# Reading a minibinder interface on aspartate kinase

The surface this binder covers is a helix and a neighbouring strand of aspartate kinase from Eubacteriaceae, where hydrophobic side chains lie among charged ones. The binder, a miniprotein of 87 residues, meets it mainly with its first and third helices.

Target sequence: MRMRKEDSLIKAITIDEDIAKISVMEVPDKPGIAFNLFSSIANEGIKIESITQNVNRSQVNDITFTVPTDEFEKAFKITSDFAIEVGATKVLYDKGVAKLSVIGSGMVASTQVASRVFKALYEKGVNIQMISTSEVKISCVIEKDKAKEALKQIYKEFEVE

Starting binder: QELLKKDDEDSEEKEQEIYDEMFEIFKKFYKLYKKNGGKFTSSDEKKFQKKFEEFKKKNSSFFKSGNSSILNLFMSLFESRFRKYLQ

Predicted starting complex, target first:
């Protein structure tokens, strides 16, 4: 039996294993400081797709973002130089990540669809490191080792061939 | 193939550890460098050179061949900033 409404929302489920994650820890909380980082990266033509900034009460922010693997070395150099310049505490990177995306139309990022995505990942023991949503897309950055299994579980959840 | 992937993951973790050590050295001495108007005092210069050489000797295997382009890229950035002091 086909769930007509949910079938019409889902257009694609994809995995991108060619990304790397970079985190800059404890960047001073000053106006424009994150803009300076991302402007420098953008000026090199590097596409940043996922960004998270955790504002904390110690007047510092953690900035995490992903870049394509083939742009990682340039992005990492720019980020390292930035981190030294502004006095950040640490730069971390992880090339062992993948981005799983559920792409559709309309209400694909609804609470119901998102909940089912998160449930499916949880049931396979897949930790979600970053989440981004829009009206047509839910994206999760996850451990690369689990990407194939996660993709299969999401296909099963939404009954997509 | 699976052994190569496991070695890459262990190498990435070790690479991060060496990067962290290098980052702390760069951060410390760059702060002193800026504080003193874009140069080292004589005392700081000697401390920098000693610390940098100790770090390079400790981790020489990771800088010899291109197994870690990231470490070599960051080293190049640092050396460019401090070229005057890194004979």
């Amino acid at each position: 039996m086909r769930m007509r409404k949910e079938d019409s929302l889902i257009k694609a489920i994809t995995i991108d294993e060619d990304i790397a994650k970079i985190s800059v820890m404890e960047v001073p909380d000053k106006p424009g400081i994150a803009f300076n980082l991302f402007s420098s990266i953008a000026n090199e033509g590097i596409k940043i797709e996922s960004i998270t900034q955790n504002v904390n009460r110690s007047q510092v922010n953690d900035i995490t973002f992903t870049v394509p693997t083939d742009e990682f070395e340039k992005a990492f150099k720019i980020t390292s130089d930035f981190a030294i310049e502004v006095g950040a505490t640490k730069v971390l990177y992880d090339k062992g990540v993948a981005k799983l995306s559920v792409i559709g139309s309309g209400m694909v990022a609804s609470t119901q669809v998102a909940s089912r995505v998160f449930k499916a990942l949880y049931e396979k023991g897949v930790n979600i490191q970053m989440i981004s949503t829009s009206e047509v897309k839910i994206s999760c950055v996850i451990e690369k080792d689990k990407a194939k299994e996660a993709l299969k579980q999401i296909y099963k959840e939404f009954e997509v061939e | 193939q699976e052994l190569l992937k496991k070695d890459d993951e262990d190498s990435e973790e070790k690479e991060q550890e060496i990067y962290d050590e290098m980052f702390e050295i760069f951060k410390k001495f760059y702060k002193l460098y800026k504080k003193n108007g874009g140069k080292f005092t004589s005392s700081d210069e000697k401390k920098f050179q000693k610390k940098f050489e100790e770090f390079k000797k400790k981790n020489s295997s990771f800088f010899k061949s291109g197994n870690s382009s990231i470490l070599n890229l960051f080293m190049s950035l640092f050396e460019s900033r401090f070229r005057k002091y890194l004979q």

Every structure and every effect on binding described here comes from computer prediction, with nothing measured. Each mutant is compared with the template, meaning the best design so far, and every swap is in the binder.

## Helix 3 and the target helix

Problem. What is the net effect on binding of Leu73→Phe, in helix 3?

Solution. A predicted net loss. The binder's Leu73 packs against the target's Glu73, whereas the mutant cannot be placed on the target with confidence. The ring may be awkward in this template, but no dependable contacts are available to show why.

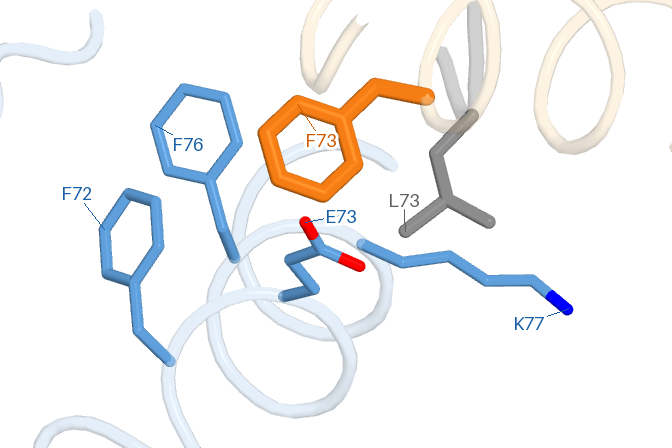
Leu73→Phe near the target's Phe72, Glu73, Phe76 and Lys77, with the old side chain gray, the new one orange and target residues blue. Throughout, dashed lines are the polar contacts of just the one model drawn; the text follows the consensus of the predictions, so the two can differ.

Problem. Does the Arg81→Asn mutant bind more tightly than the template?

Solution. No; predicted binding is far weaker. The binder's Arg81 forms salt bridges with the target's Asp81 and Glu85, and the mutant has no reliable docked position. Asparagine is short and neutral, so it probably lacks both the reach and the charge that this acidic patch favors.

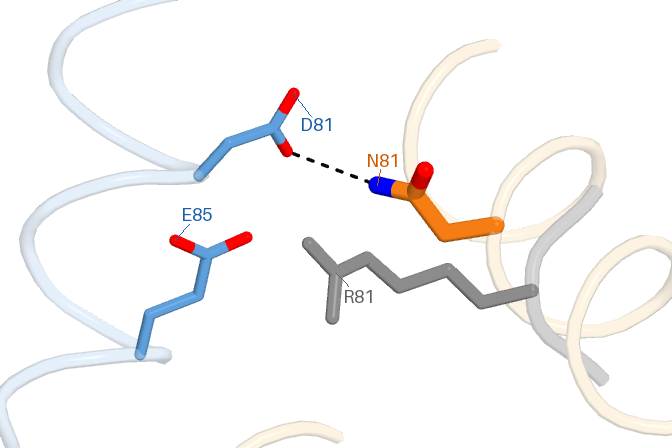
Arg81→Asn beside the target's Asp81 and Glu85.

Problem. How do Glu9→Lys in helix 1, with Phe74→Met and Leu77→Tyr in helix 3, affect the bound state?

Solution. The modelled bound state is stabilised, and this mutant becomes the template. Glu9 sits near the target's like-charged Asp145; lysine removes that likely repulsion, though it makes no steady contact here. Phe74 packs on the target's Ser80 and Ile84, while Met74 lies against Phe76 and Lys77 instead. Tyr77 keeps leucine's contact with the target's Asp81, hydrogen-bonds to it and also packs on Lys77.

Elsewhere, the binder's Phe78 now reaches the target's Ile84 and its Lys27 bonds to the backbone of Ala88, while some helix 1 contacts lapse, including the bond from Tyr30 to the target's Glu85. No one swap can take the credit.

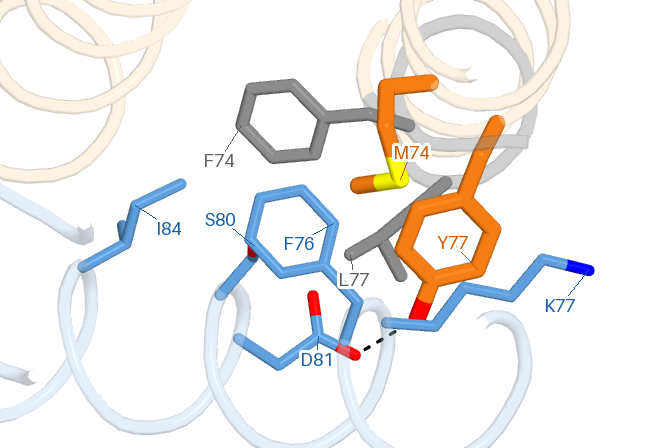
Leu77→Tyr and Phe74→Met with the target's Phe76, Lys77, Ser80, Asp81 and Ile84.

Problem. Does Met74→Trp help or hurt?

Solution. It hurts badly in the prediction. Tryptophan keeps methionine's contact with the target's Lys77 but trades Phe76 for Ser80, and the binder's Leu73 loses touch with Lys77. The rigid double ring probably fits less well than a flexible chain.

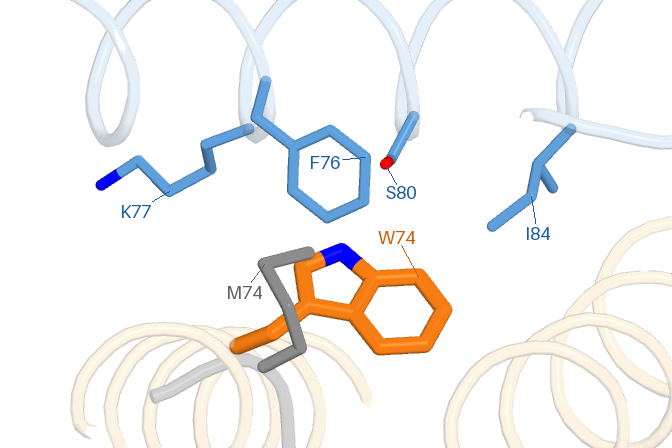
Met74→Trp with the target's Phe76, Lys77, Ser80 and Ile84.

## Where helices 1 and 3 meet the target

Problem. Is the joint effect of Phe23→Trp, Ile70→Glu and Tyr77→Phe on affinity positive, negative or null?

Solution. The predicted effect is strongly negative, and the mutant's placement is uncertain. In the template, Phe23 packs on the target's Ala83, Ile84, Lys90 and Val91, and Ile70 on its Phe72, Phe76 and Tyr93. The swaps enlarge the first, put a charge at the second and remove the hydroxyl with which Tyr77 bonds to the target's Asp81. Any of these could be responsible.

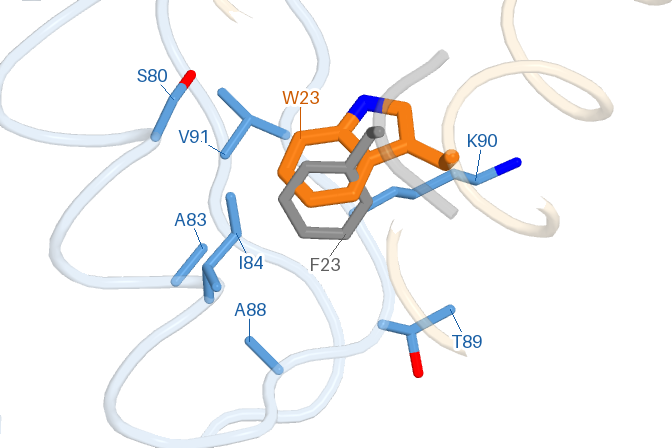
Phe23→Trp among the target's Ala83, Ile84, Lys90 and Val91.

Problem. Is Gln16→Ile, in helix 1, an upgrade over the template?

Solution. No, it is a large predicted downgrade. Gln16 hydrogen-bonds to the backbone of the target's Val91 and Tyr93 and packs on Leu92 and Tyr93. Isoleucine keeps only the Tyr93 packing, and contacts at the start of helix 3 shift too. This strand's exposed backbone apparently needs a polar partner, which a hydrocarbon side chain cannot be.

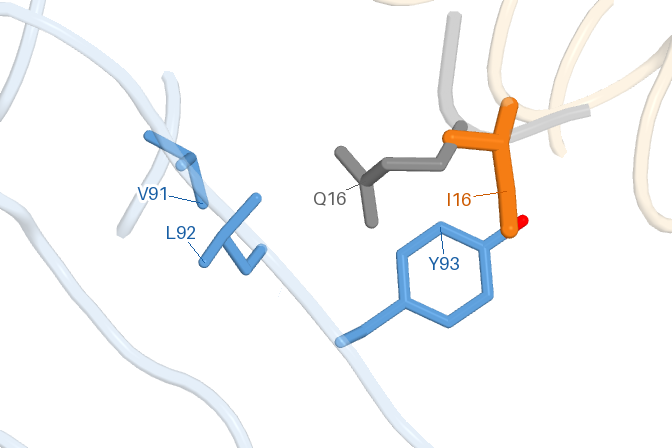
Gln16→Ile beside the target's Val91, Leu92 and Tyr93.

Problem. What is the net effect on binding of Tyr19→Ile, Met74→Gln and Tyr77→Asp together?

Solution. A large predicted loss, with no trustworthy arrangement of the complex. Tyr19 packs on the target's Phe76 and hydrogen-bonds to Ser80, a bond isoleucine cannot make. Glutamine makes position 74 polar beside that same Phe76, and Asp77 would face the target's like-charged Asp81. Each is a plausible cost, but their shares are unknown.

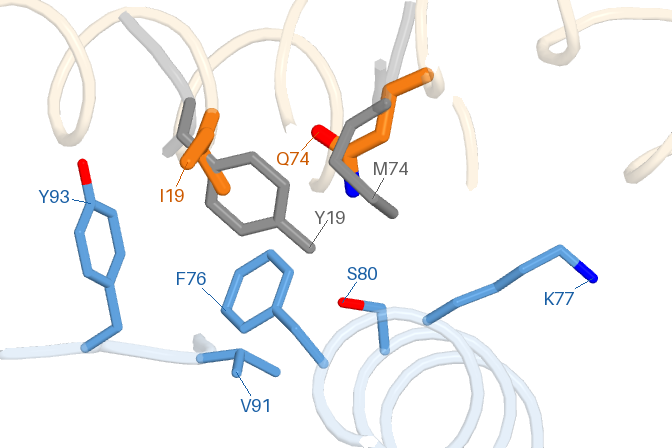
Tyr19→Ile and Met74→Gln with the target's Phe76, Lys77, Ser80, Val91 and Tyr93.

Problem. Does the mutant carrying Glu15→Arg, Phe26→Tyr and Arg81→Tyr bind more tightly than the template?

Solution. No; binding is expected to be much weaker, and no convincing pose emerges. In the template, Glu15 hydrogen-bonds to the target's Tyr93, Phe26 grazes Ile84, and Arg81 pairs with Asp81. Losing that salt bridge is a reasonable suspect, given Arg81→Asn, but the other swaps may contribute.

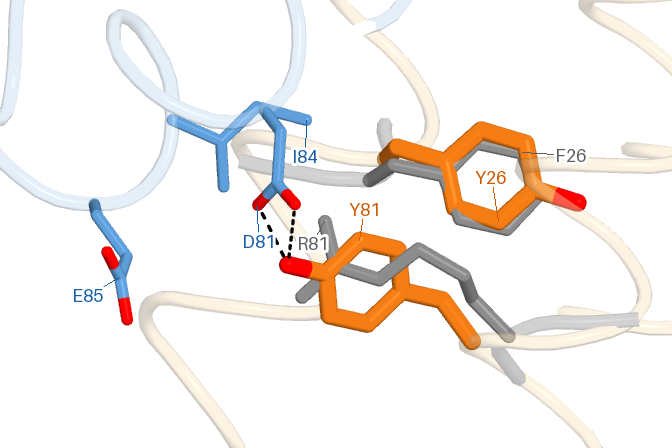
Arg81→Tyr and Phe26→Tyr with the target's Asp81, Ile84 and Glu85.

Problem. How would you characterise the impact of Phe23→Tyr on the bound state?

Solution. The modelled bound state is essentially unaltered, so the template stays. Tyrosine preserves the ring's packing and adds hydrogen bonds to the backbone of the target's Ala83 and Ala88, while the binder's Arg81 loses some packing on the target's Asp81. The new bonds may only repay the cost of taking a hydroxyl out of water.

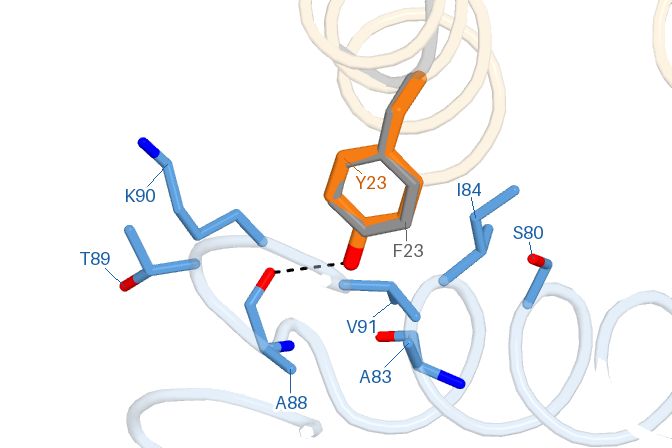
Phe23→Tyr with the target's Ala83, Ile84, Ala88, Lys90 and Val91.

Problem. Does Met74→Leu help or hurt?

Solution. It is predicted to hurt. Leucine touches the target's Phe76 and Lys77 just as methionine does, but its neighbours shift: the binder's Ile70 trades the target's Phe72 for Glu73, and Leu73 loses its packing. Together with the tryptophan result, this suggests that a slender, unbranched chain seats helix 3 best.

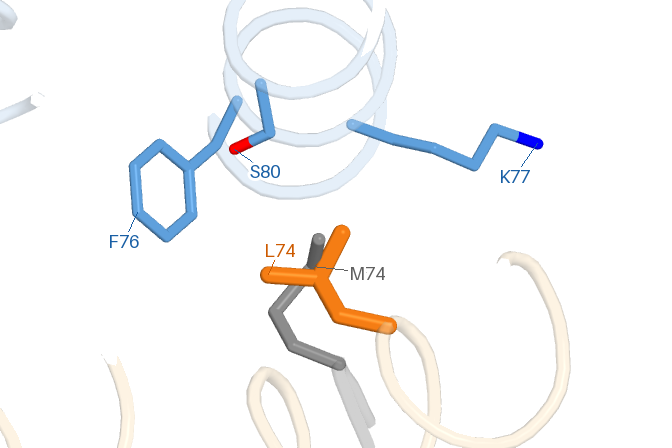
Met74→Leu with the target's Phe76, Lys77 and Ser80.

## Around the rim of the interface

Problem. Is the effect of Glu12→Ala, in helix 1, on affinity positive, negative or null?

Solution. Positive, by prediction, and this mutant becomes the template. In the previous template, Glu12 has no steady favorable contact and lies near the target's Asp94. Alanine makes no steady contact either, so the gain probably comes from removing repulsion, perhaps aided by alanine's preference for helices.

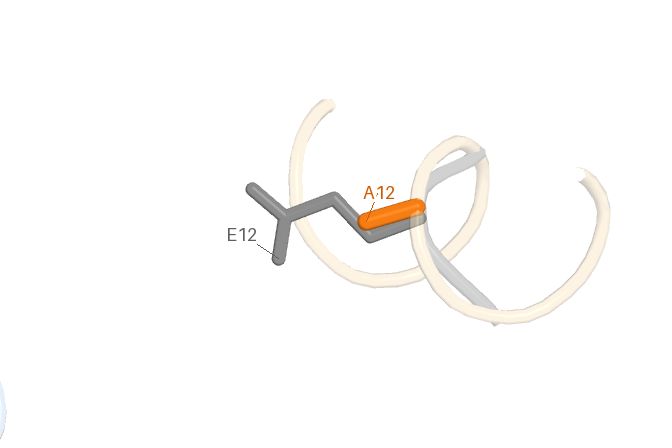
Glu12→Ala, with no target residue close enough to be drawn.

Problem. Is Phe26→Arg, in helix 1, an upgrade over the template?

Solution. No, it is a steep predicted downgrade. Phe26 only brushes the target's Ile84, whereas arginine packs on it and forms a salt bridge with Asp81. However, the binder's Lys27 loses its bond to the target's Ala88, and Phe78 loses Ile84. The original ring may support the binder's own packing, which a new salt bridge would not replace.

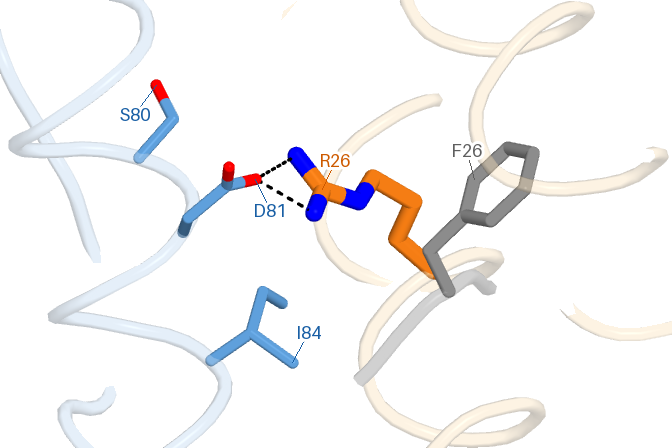
Phe26→Arg with the target's Ser80, Asp81 and Ile84.

Problem. What is the net effect on binding of Leu73→Phe in the present template?

Solution. No net effect is predicted, and leucine stays. Either side chain packs on the target's Glu73 and Lys77. The same swap is unfavorable in the starting design, so its effect seems to depend on the surrounding residues, possibly the changed positions 74 and 77.

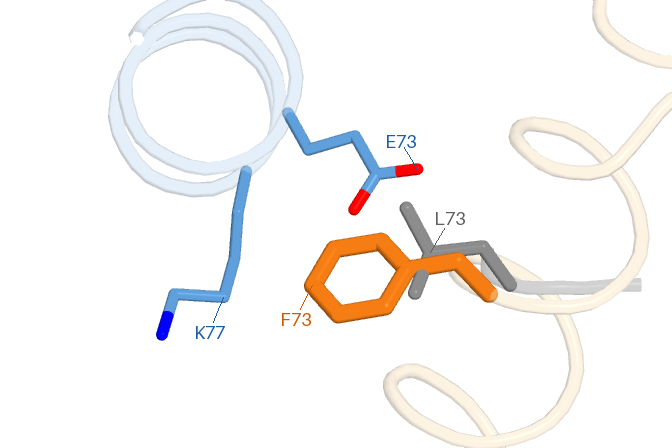
Leu73→Phe against the target's Glu73 and Lys77.

Problem. Does the Glu15→Met mutant bind more tightly than the template?

Solution. No; computed binding is weaker. Glu15 both packs on and hydrogen-bonds to the target's Tyr93, while methionine makes only glancing contact. Unlike Glu12, this acid has a partner, and it probably suits the tyrosine hydroxyl better than a nonpolar chain does.

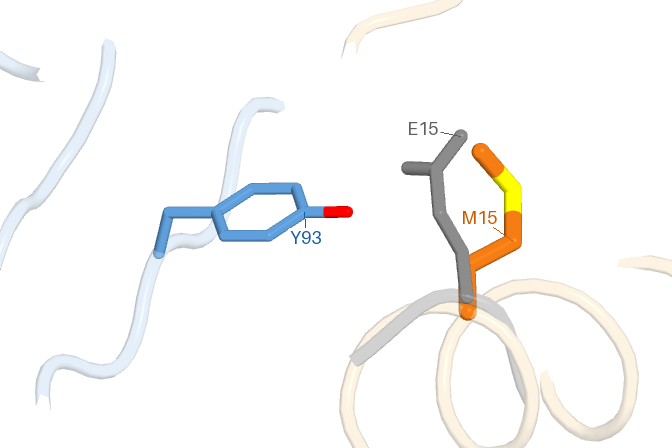
Glu15→Met beside the target's Tyr93.

Problem. What do Phe26→Arg, Lys27→Arg and Lys28→Glu together do to the bound state?

Solution. The modelled bound state is destabilised. Arg26 again pairs with the target's Asp81, and the binder's Phe78 again loses Ile84. Arg27 keeps lysine's bond to the target's Ala88 backbone and adds packing on Ile84 and Thr89; position 28 has no steady contact either way. The loss is milder than with Phe26→Arg alone, so the added swaps may partly compensate.

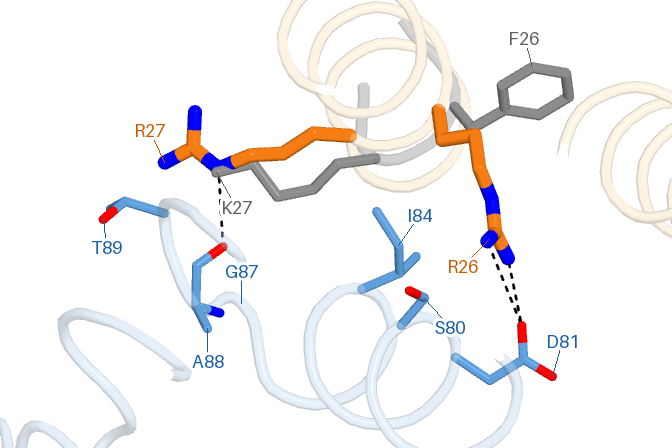
Lys27→Arg and Phe26→Arg with the target's Asp81, Ile84, Ala88 and Thr89.

Problem. Does Gln49→Glu, in helix 2, help or hurt?

Solution. Neither, according to the prediction, so the template stays. Neither side chain steadily touches the target, which probably explains the indifference. The binder's Tyr19 gains contact with the target's Val91, to no evident benefit.

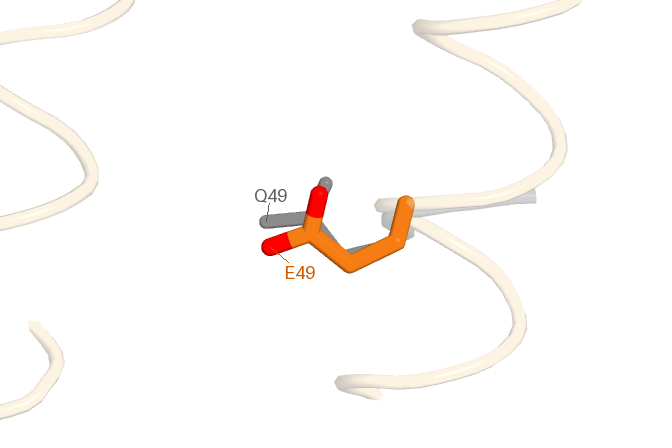
Gln49→Glu, with no target residue near enough to be shown.

## What this target wants

The best design carries Glu9→Lys, Glu12→Ala, Phe74→Met and Leu77→Tyr, and is predicted to bind far better than the starting one. Its interface is modelled with confidence, and Lys9 now forms a salt bridge with the target's Glu143.

Final binder: QELLKKDDKDSAEKEQEIYDEMFEIFKKFYKLYKKNGGKFTSSDEKKFQKKFEEFKKKNSSFFKSGNSSILNLMMSYFESRFRKYLQ

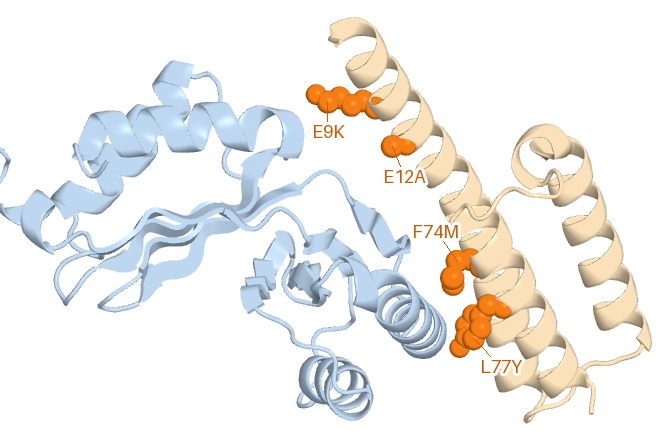
The whole final complex, with the target pale blue, the binder pale orange and the side chains that differ from the start as orange spheres.

On helix 1, the predictions favor hydrogen-bonding side chains facing the target's strand: Gln16 for the backbone of Val91 and Tyr93, and Glu15 for the Tyr93 side chain. Position 23 takes phenylalanine or tyrosine against the target's Ile84 and Val91, and position 26 does best as phenylalanine.

On helix 3, they favor flexible methionine at 74, against the target's Phe76, and arginine at 81, paired with the target's Asp81. The binder's Tyr19, Ile70 and Tyr77 supply aromatic or hydrophobic packing, with hydrogen bonds from the tyrosines, though none is tested alone.

The predictions argue against an acid at position 12, and perhaps at 9, near the target's own acids. They also disfavor nonpolar replacements at 15 and 16, tryptophan or leucine at 74, loss of the positive charge at 81, and arginine at 26, whose new salt bridge comes with lost packing nearby.